A binder for this site on the UrcA family protein from the Rhizobium/Agrobacterium group has to cover hydrophobic side chains that lie among charged ones on a largely helical surface. Burying the first kind while leaving the second with suitable partners or access to water is the chemical problem. All structures and binding effects described here were computed, and none was measured at the bench.

Target sequence: MKTMVTIALGVSRLKLKPMMLPVVGFGVAFMAANAQADQLHFNLRLTVHDYARLVASSRACDTPLVPEGLKQSILDVIRMDANLDDEAIAKTMDAAVRKQRRGMPGCSRATIEVARANLNRDLTALKYSVDNQ

Starting binder, an 81-residue miniprotein: QEVEIEGRKLKGTYYPEKDPDEKKDAEVEFKDGKAYLNGKEIPEKRVPVRVYYDSDLKKNILSVYVMDDDNDIIEVKEEIN

Backbone model:
């Protein structure tokens, strides 16, 4: 039985501001800088989460479905940002795997497929965030 | 595929970083263009939204990720058909 992963963007922010403000440029610049930093942090945490889900779910199935060197390739992206502590993040990735494994009662190929798809999207978003800090 | 998130309440559980042995409940509500985690407004951010088919439940699942003040990634879910 196949599990299909479909990514859809939620539109929780449909309530747009009803007017243009004369000082929007100044306020927008400040929001953009804060939004970039928040987005990098969020994309990093999400990447760690989905990496851990993929590794833990693959182990729950006793199968080598994790690409060789995946952890290192993620850390290579992280090292592109001198402000990120790659050694601390590597430890966090290992701890996240143990945490995710504890929450998994058994083998689920649907979980592996979702984790892989999400991680691919997370890595694209993370690379973008690092490049645009 | 687009899924309207406004007006939904989604539920999940997670293990907090501060107390990893204690599973906690999470409820995320989307209203008025904002998101609320257990009644507390969380900062406006891009919120990854996933839709997948769970073959065991024979249902499509709406899955949403949020981050709390302690940097926990929390997944909340809703069956949507």
């Amino acid at each position: 039985m196949k599990t299909m992963v479909t990514i859809a963007l939620g539109v929780s922010r449909l309530k747009l501001k009803p007017m243009m403000l004369p000082v929007v440029g100044f306020g927008v610049a400040f929001m953009a800088a804060n939004a970039q930093a928040d987005q990098l942090h969020f994309n990093l945490r999400l990447t760690v989460h989905d990496y851990a889900r993929l590794v833990a779910s693959s182990r729950a199935c006793d199968t080598p479905l994790v690409p060789e060197g995946l952890k290192q390739s993620i850390l290579d992206v992280i090292r592109m940002d001198a402000n990120l502590d790659d050694e601390a993040i590597a430890k966090t990735m290992d701890a996240a795997v143990r945490k995710q494994r504890r929450g998994m009662p058994g083998c689920s190929r649907a979980t592996i497929e979702v984790a892989r798809a999400n991680l691919n999207r997370d890595l694209t978003a993370l690379k973008y965030s690092v490049d645009n800090q | 595929q687009e899924v309207e998130i406004e007006g939904r309440k989604l539920k999940g559980t997670y293990y907090p970083e501060k107390d990893p042995d204690e599973k906690k409940d999470a409820e995320v509500e989307f209203k008025d263009g904002k998101a609320y985690l257990n009644g507390k407004e969380i900062p406006e951010k891009r919120v990854p939204v996933r839709v997948y088919y769970d073959s065991d439940l024979k249902k499509n699942i709406l899955s949403v990720y949020v981050m709390d003040d302690d940097n926990d990634i929390i997944e909340v879910k809703e069956e949507i058909n």

Each variant was built on and compared with the reference, the best design up to that point, which was initially the starting binder.

Glu2Met/Arg50Glu was expected to reduce affinity sharply. The binder's loop residue Glu2 had no steady contact, but its Arg50, on strand 4, lay against target Ile7, hydrogen-bonded to Asn118 and formed a salt bridge with Asp122. The variant could not be placed reliably. An acid facing the target's Asp122 is the likelier cause, although the mutations were made together.

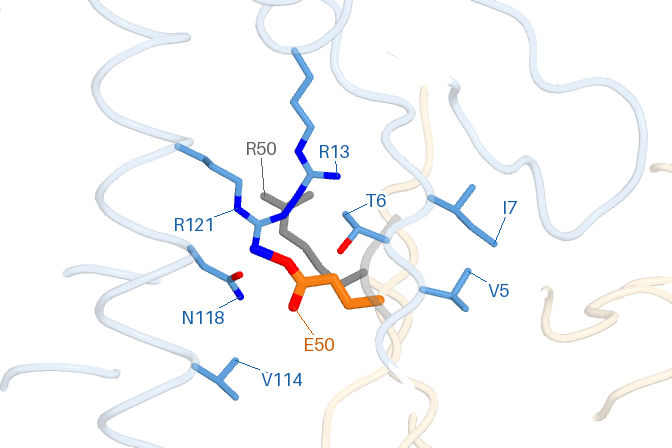
Arg50Glu near target Ile7, Asn118 and Arg121, with the old side chain gray, the new one orange and target residues blue. Throughout, dashed lines are the polar contacts of just the one model drawn; only those that persist from model to model count as bonds in the text.

Asp32Glu/Gly33Gln left expected affinity about the same. In this binder loop, Gly33 had only grazed target Ser12 and Arg13, and Asp32 had no lasting partner. The binder shifted, but neither new side chain engaged the target.

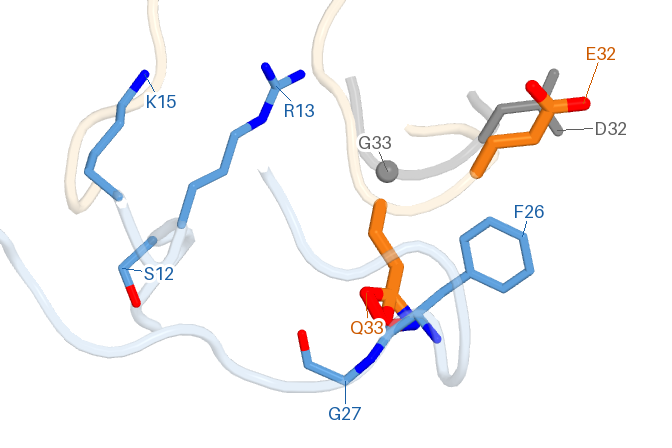
Asp32Glu/Gly33Gln with target Ser12, Arg13 and Lys15.

Arg50Met, on its own, was expected to reduce affinity, and its binding arrangement was uncertain. Methionine keeps a long, flexible chain but cannot replace arginine's salt bridge to target Asp122. Together with the glutamate result, this suggested that the position needs positive charge as well as bulk.

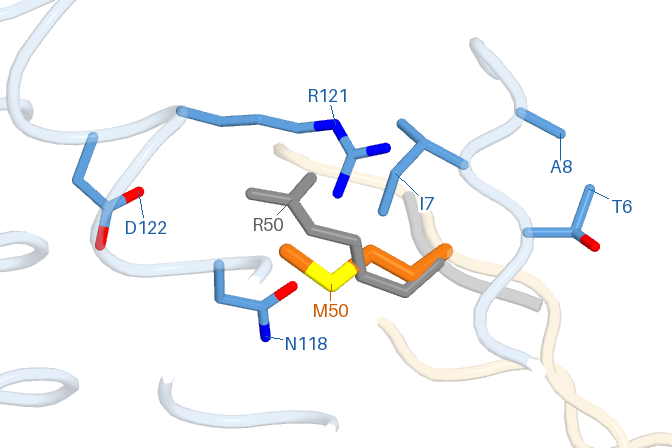
Arg50Met laid onto the earlier design's pose, near target Ile7, Asn118 and Asp122.

With Asp21Ser/Ile73Val, expected affinity fell. The binder's loop residue Asp21 had paired with target Arg102, while Ile73 on strand 6 rested on the target's Phe42, Arg45 and His49. Serine removes the charge and valine removes a carbon, so either could have mattered, and the model gave no dependable placement to help separate them.

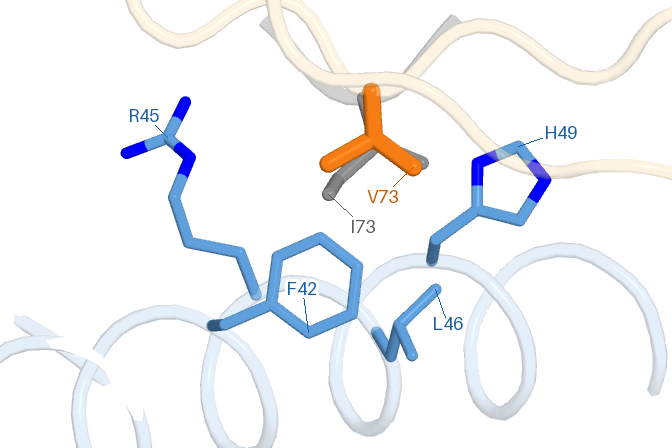
Ile73Val among target Phe42, Arg45, Leu46 and His49.

Glu6Lys/Asp32Leu made no appreciable difference to expected affinity. The binder's Glu6 had merely brushed target Ser12, and neither replacement found a steady partner. The binder moved and its Arg46 left target Gln39, a contact that seemed dispensable.

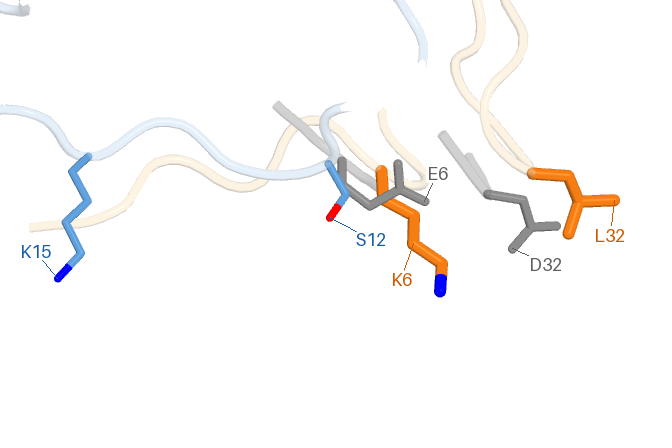
Glu6Lys/Asp32Leu with target Ser12 and Lys15.

For Glu75Lys, a large reduction in affinity was expected. On binder strand 6, Glu75 had formed a salt bridge with target Arg53, and with lysine no trustworthy complex emerged. The reversal presumably turned attraction into repulsion.

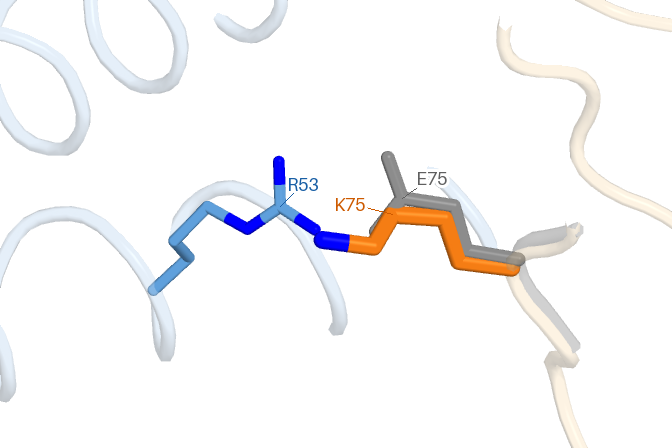
Glu75Lys laid onto the earlier design's pose, beside target Arg53.

Pro48Leu/Ser63Gln was expected to enhance affinity greatly, and it became the reference. On binder strand 4, leucine took over proline's contact with target Phe42. On strand 5, where serine had no steady contact, glutamine reached target Asn118 and hydrogen-bonded to it, while the binder's Arg50 gave up its own bond to that residue. As the binder resettled, its Lys45 gained a salt bridge to target Asp38 and its Val49 a backbone hydrogen bond to target Ile7. Better hydrophobic fit and longer polar reach are both plausible explanations, and neither mutation was tested alone.

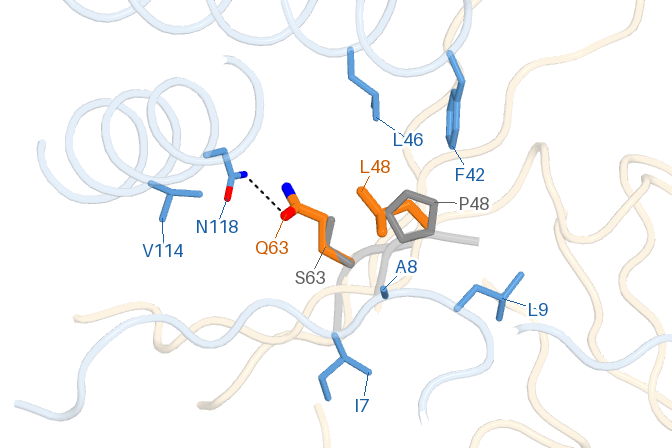
Pro48Leu/Ser63Gln near target Phe42, Leu46 and Asn118, with the old binder laid onto the new pose.

Glu75Arg was expected to reduce affinity. The salt bridge to target Arg53 disappeared, and the new arginine only skimmed the target's Val114 and Asn118. The binder shifted, picking up some packing elsewhere but pulling its Tyr15 off target Lys99 and Arg102. Both basic replacements thus pointed to a need for an acid opposite the target's Arg53.

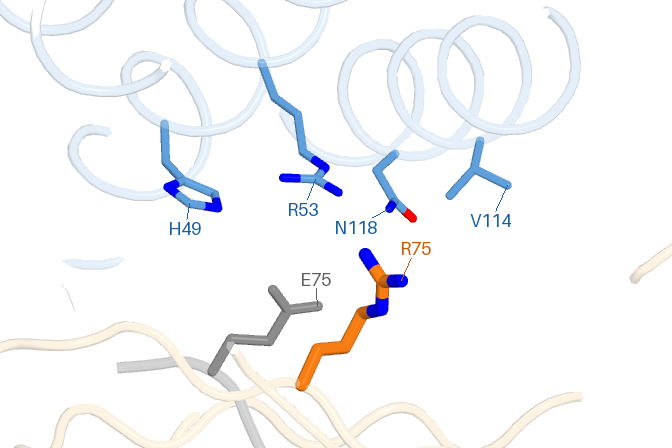
Glu75Arg with target His49, Arg53, Val114 and Asn118.

Leu48Ile/Ile73Val brought a steep drop in expected affinity. The binder's Ile48 still met target Phe42 and also touched Ala8, but the shorter Val73 lost the target's Phe42 and Leu46, keeping only Arg45 and His49. Binder Tyr65 also lost a hydrogen bond to target Asn118. Both variants containing Val73 fared worse, which hints that the hydrophobic patch needs isoleucine's reach, though each carried a second mutation.

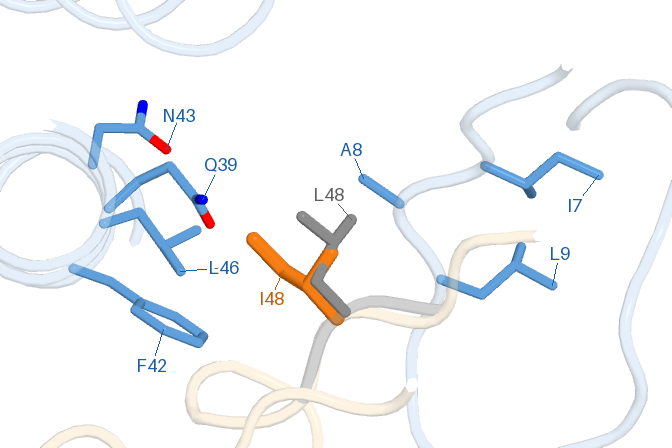
Leu48Ile near target Ala8, Phe42 and Leu46.

Tyr52His was expected to leave affinity essentially unchanged. The smaller ring on binder strand 4 stayed against target Val114 but no longer touched Met4. Elsewhere, binder Glu75 gained a hydrogen bond to target His49 while binder Tyr65 lost one to target Asp50. Either ring appeared adequate here, and tyrosine was retained.

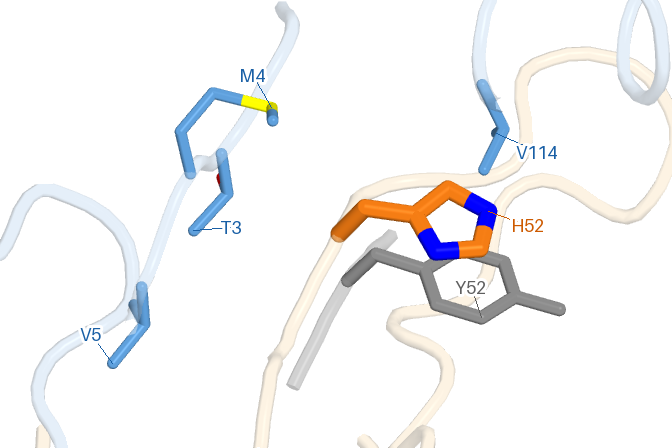
Tyr52His with target Met4 and Val114.

Val51Pro was expected to enhance affinity and was carried into the new reference. Valine on binder strand 4 had made a backbone hydrogen bond with target Val5, whereas proline, which has no amide hydrogen, made no steady contact. Neighboring binder residues released the target's Met4, Thr6 and Ile7, and binder Asn71 gained a backbone hydrogen bond to target Arg45. These contacts do not readily explain the gain. Proline may have stiffened the strand or favored a better seat on the helices.

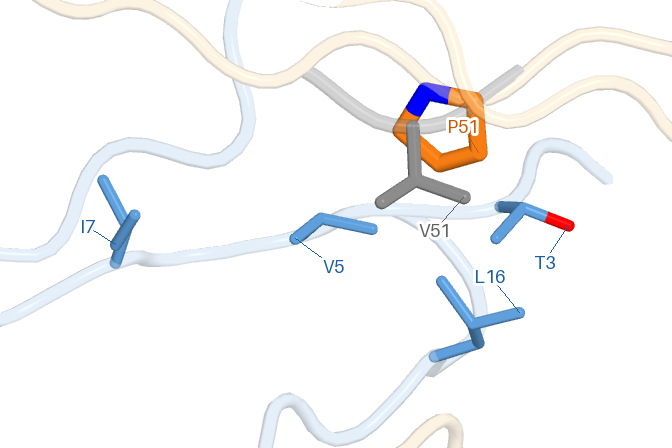
Val51Pro near target Thr3, Val5 and Ile7.

Asp54Gly/Asp56Asn lowered expected affinity. The binder's Asp54, on strand 4, had only a glancing contact with target Ala110, and glycine had none. In the adjoining loop, Asp56 had hydrogen-bonded to target Ser108 and rested on Ala110, but asparagine bonded to target Glu113 instead as the binder moved. The cost could have come from that change of partners or from glycine loosening the strand.

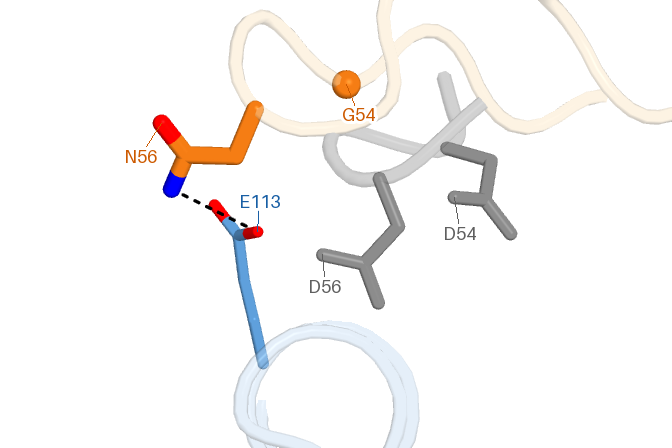
Asp54Gly/Asp56Asn with target Glu113, the old binder laid onto the new pose.

For Glu2Asp, expected affinity held about level. Unlike the glutamate, the binder's Asp2 formed salt bridges with target Arg13 and Lys15, while binder Asn71 lost its backbone bond to target Arg45. Ion pairs on an exposed loop often barely repay the cost of displacing water, which may be why they brought no net benefit.

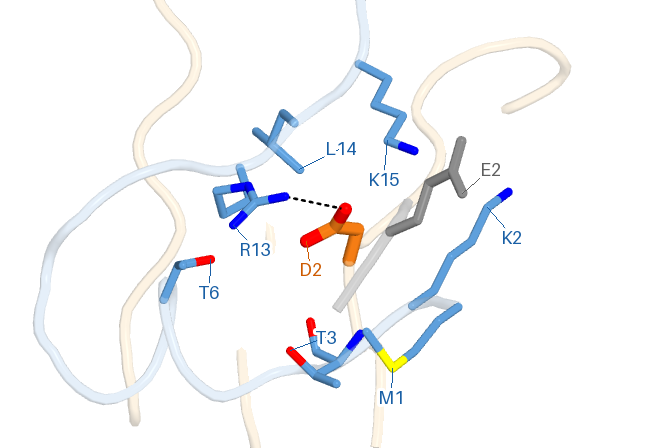
Glu2Asp with target Arg13, Leu14 and Lys15.

Ile5Leu was expected to have little effect on affinity. This binder loop position lost its contact with target Ser12. In the shifted complex, binder Leu48 reached target Leu46 and binder Asn71 again let go of target Arg45. The loop contact was probably of minor value.

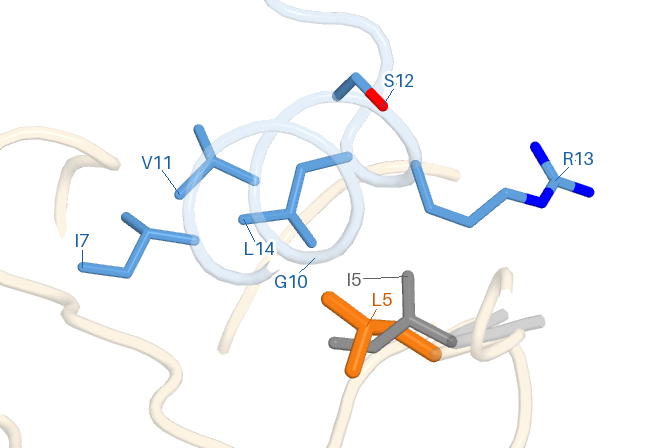
Ile5Leu near target Val11, Ser12 and Arg13.

Tyr15Lys was expected to reduce affinity severely. The binder's loop tyrosine had lain against target Lys99 and Arg102. Lysine preserved the backbone hydrogen bond to Lys99 but lost the packing, and the binder's Pro20 and Asp21 both parted from target Arg102. An aromatic ring can sit favorably against long basic side chains, whereas another positive charge was probably repelled.

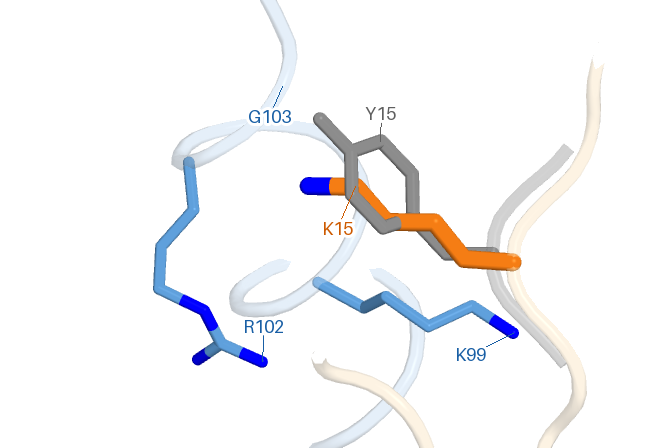
Tyr15Lys with target Lys99, Arg102 and Gly103.

With Met67Gln/Asp72Trp, a large loss of affinity was expected. Methionine on binder strand 5 had covered target His41, Phe42 and Arg45, and glutamine kept only Phe42 and Arg45. On strand 6, tryptophan reached target Thr92, where aspartate had no steady contact. A polar amide may suit the hydrophobic patch poorly, or the bulky indole may have caused the accompanying shift of the binder.

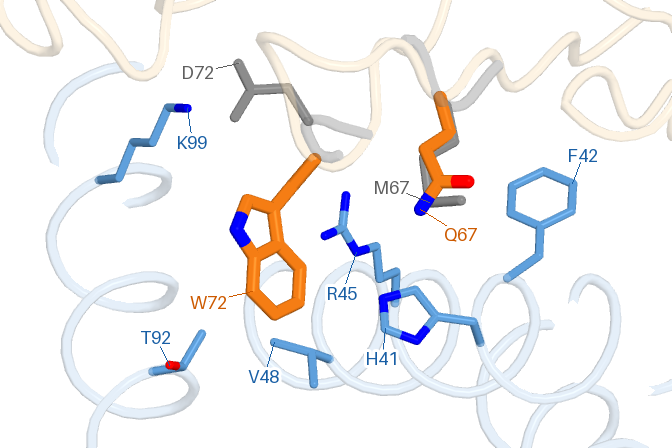
Met67Gln/Asp72Trp with target His41, Phe42, Arg45 and Thr92.

Tyr65Asn/Asn71Gly was expected to enhance affinity, and both mutations entered the reference. Tyrosine on binder strand 5 had touched target Leu46 and His49 and hydrogen-bonded to Asp50 and Asn118, while asparagine kept only the Leu46 contact. On strand 6, glycine gave up target His41 but preserved the backbone bond to Arg45. As the binder shifted, its Glu75 hydrogen-bonded to target His49 and settled against Arg53, despite nearing the like-charged Asp50. Binder Arg50 moved away from target Arg121, and binder Gln63 lost its bond to target Asn118. Smaller side chains may have allowed a better arrangement of charges, but the credit cannot be divided between them.

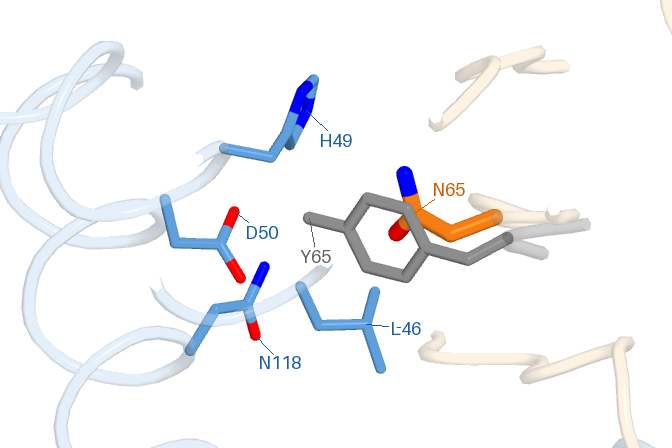
Tyr65Asn with target Leu46, His49, Asp50 and Asn118.

Glu44Arg/Gln63Arg cut expected affinity substantially. The binder's loop residue Glu44 had rested on target Val11, a contact that arginine lost. Binder Gln63 had been only lightly touching target Val114 and Asn118, but Arg63 came close to target Arg53, and binder Glu75 lost its hydrogen bond to target His49 and its packing on Arg53. Repulsion between the arginines is a plausible cause, though position 44 may have contributed.

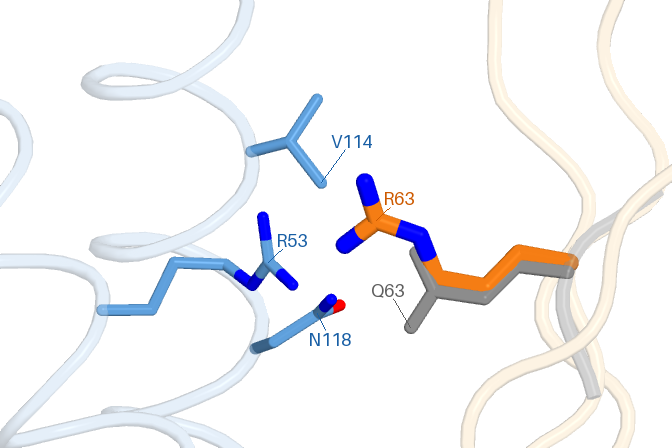
Gln63Arg with target Arg53, Val114 and Asn118.

Tyr15Trp left expected affinity much as it was, and the reference stood. The indole covered target Lys99 and Arg102 and extended to Gly103, without the backbone hydrogen bond to Lys99. Since lysine had kept that bond and fared far worse, an uncharged aromatic side chain seemed to matter more than the bond.

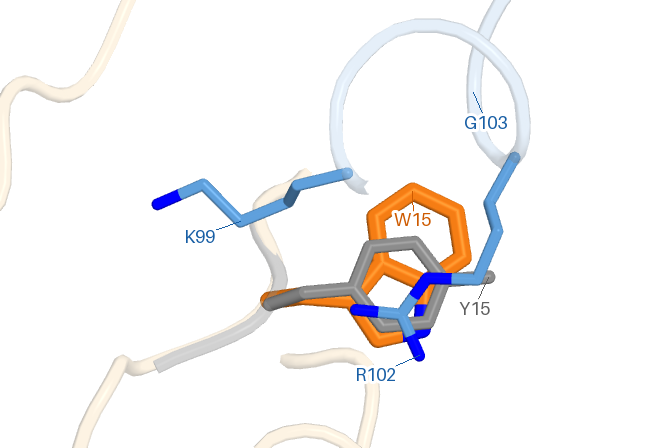
Tyr15Trp with target Lys99, Arg102 and Gly103.

The best design overall was Pro48Leu/Val51Pro/Ser63Gln/Tyr65Asn/Asn71Gly. Its interface was modelled with confidence, and it was expected to bind far more strongly than the starting binder.

Final sequence: QEVEIEGRKLKGTYYPEKDPDEKKDAEVEFKDGKAYLNGKEIPEKRVLVRPYYDSDLKKNILQVNVMDDDGDIIEVKEEIN

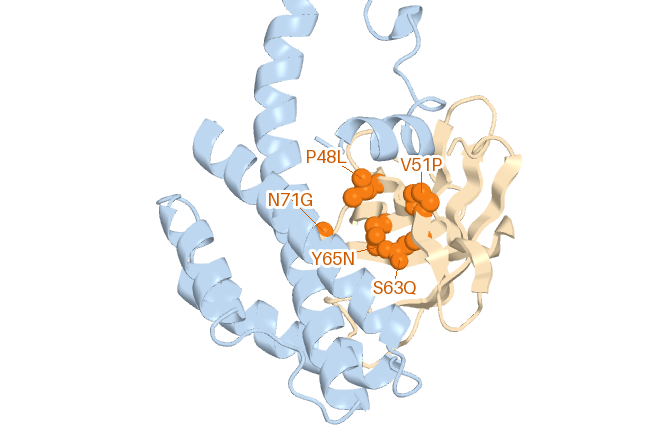
The whole final complex, with the target pale blue, the binder pale orange and side chains that differ from the start as orange spheres.

The predictions favored hydrophobic cover for the target's Phe42 and Leu46, supplied by binder Leu48, Met67 and Ile73, although the evidence for each came from paired mutations. Around that center they favored arginine at binder position 50 facing target Asp122, an acid at 75 facing target Arg53, and an aromatic ring at 15 against target Lys99 and Arg102. Binder Asp21 and Asp56, opposite target Arg102 and Ser108, also looked worth keeping, on less direct evidence. Proline at 51 was favored, as was the compact pair Asn65 and Gly71, while the substitutions tried at binder positions 2, 5, 6, 32, 33 and 52 offered no gain. The predictions argued against removing the positive charge at 50, placing basic side chains at 15 or 75 and probably at 63, and, more tentatively, making the hydrophobic center smaller or more polar.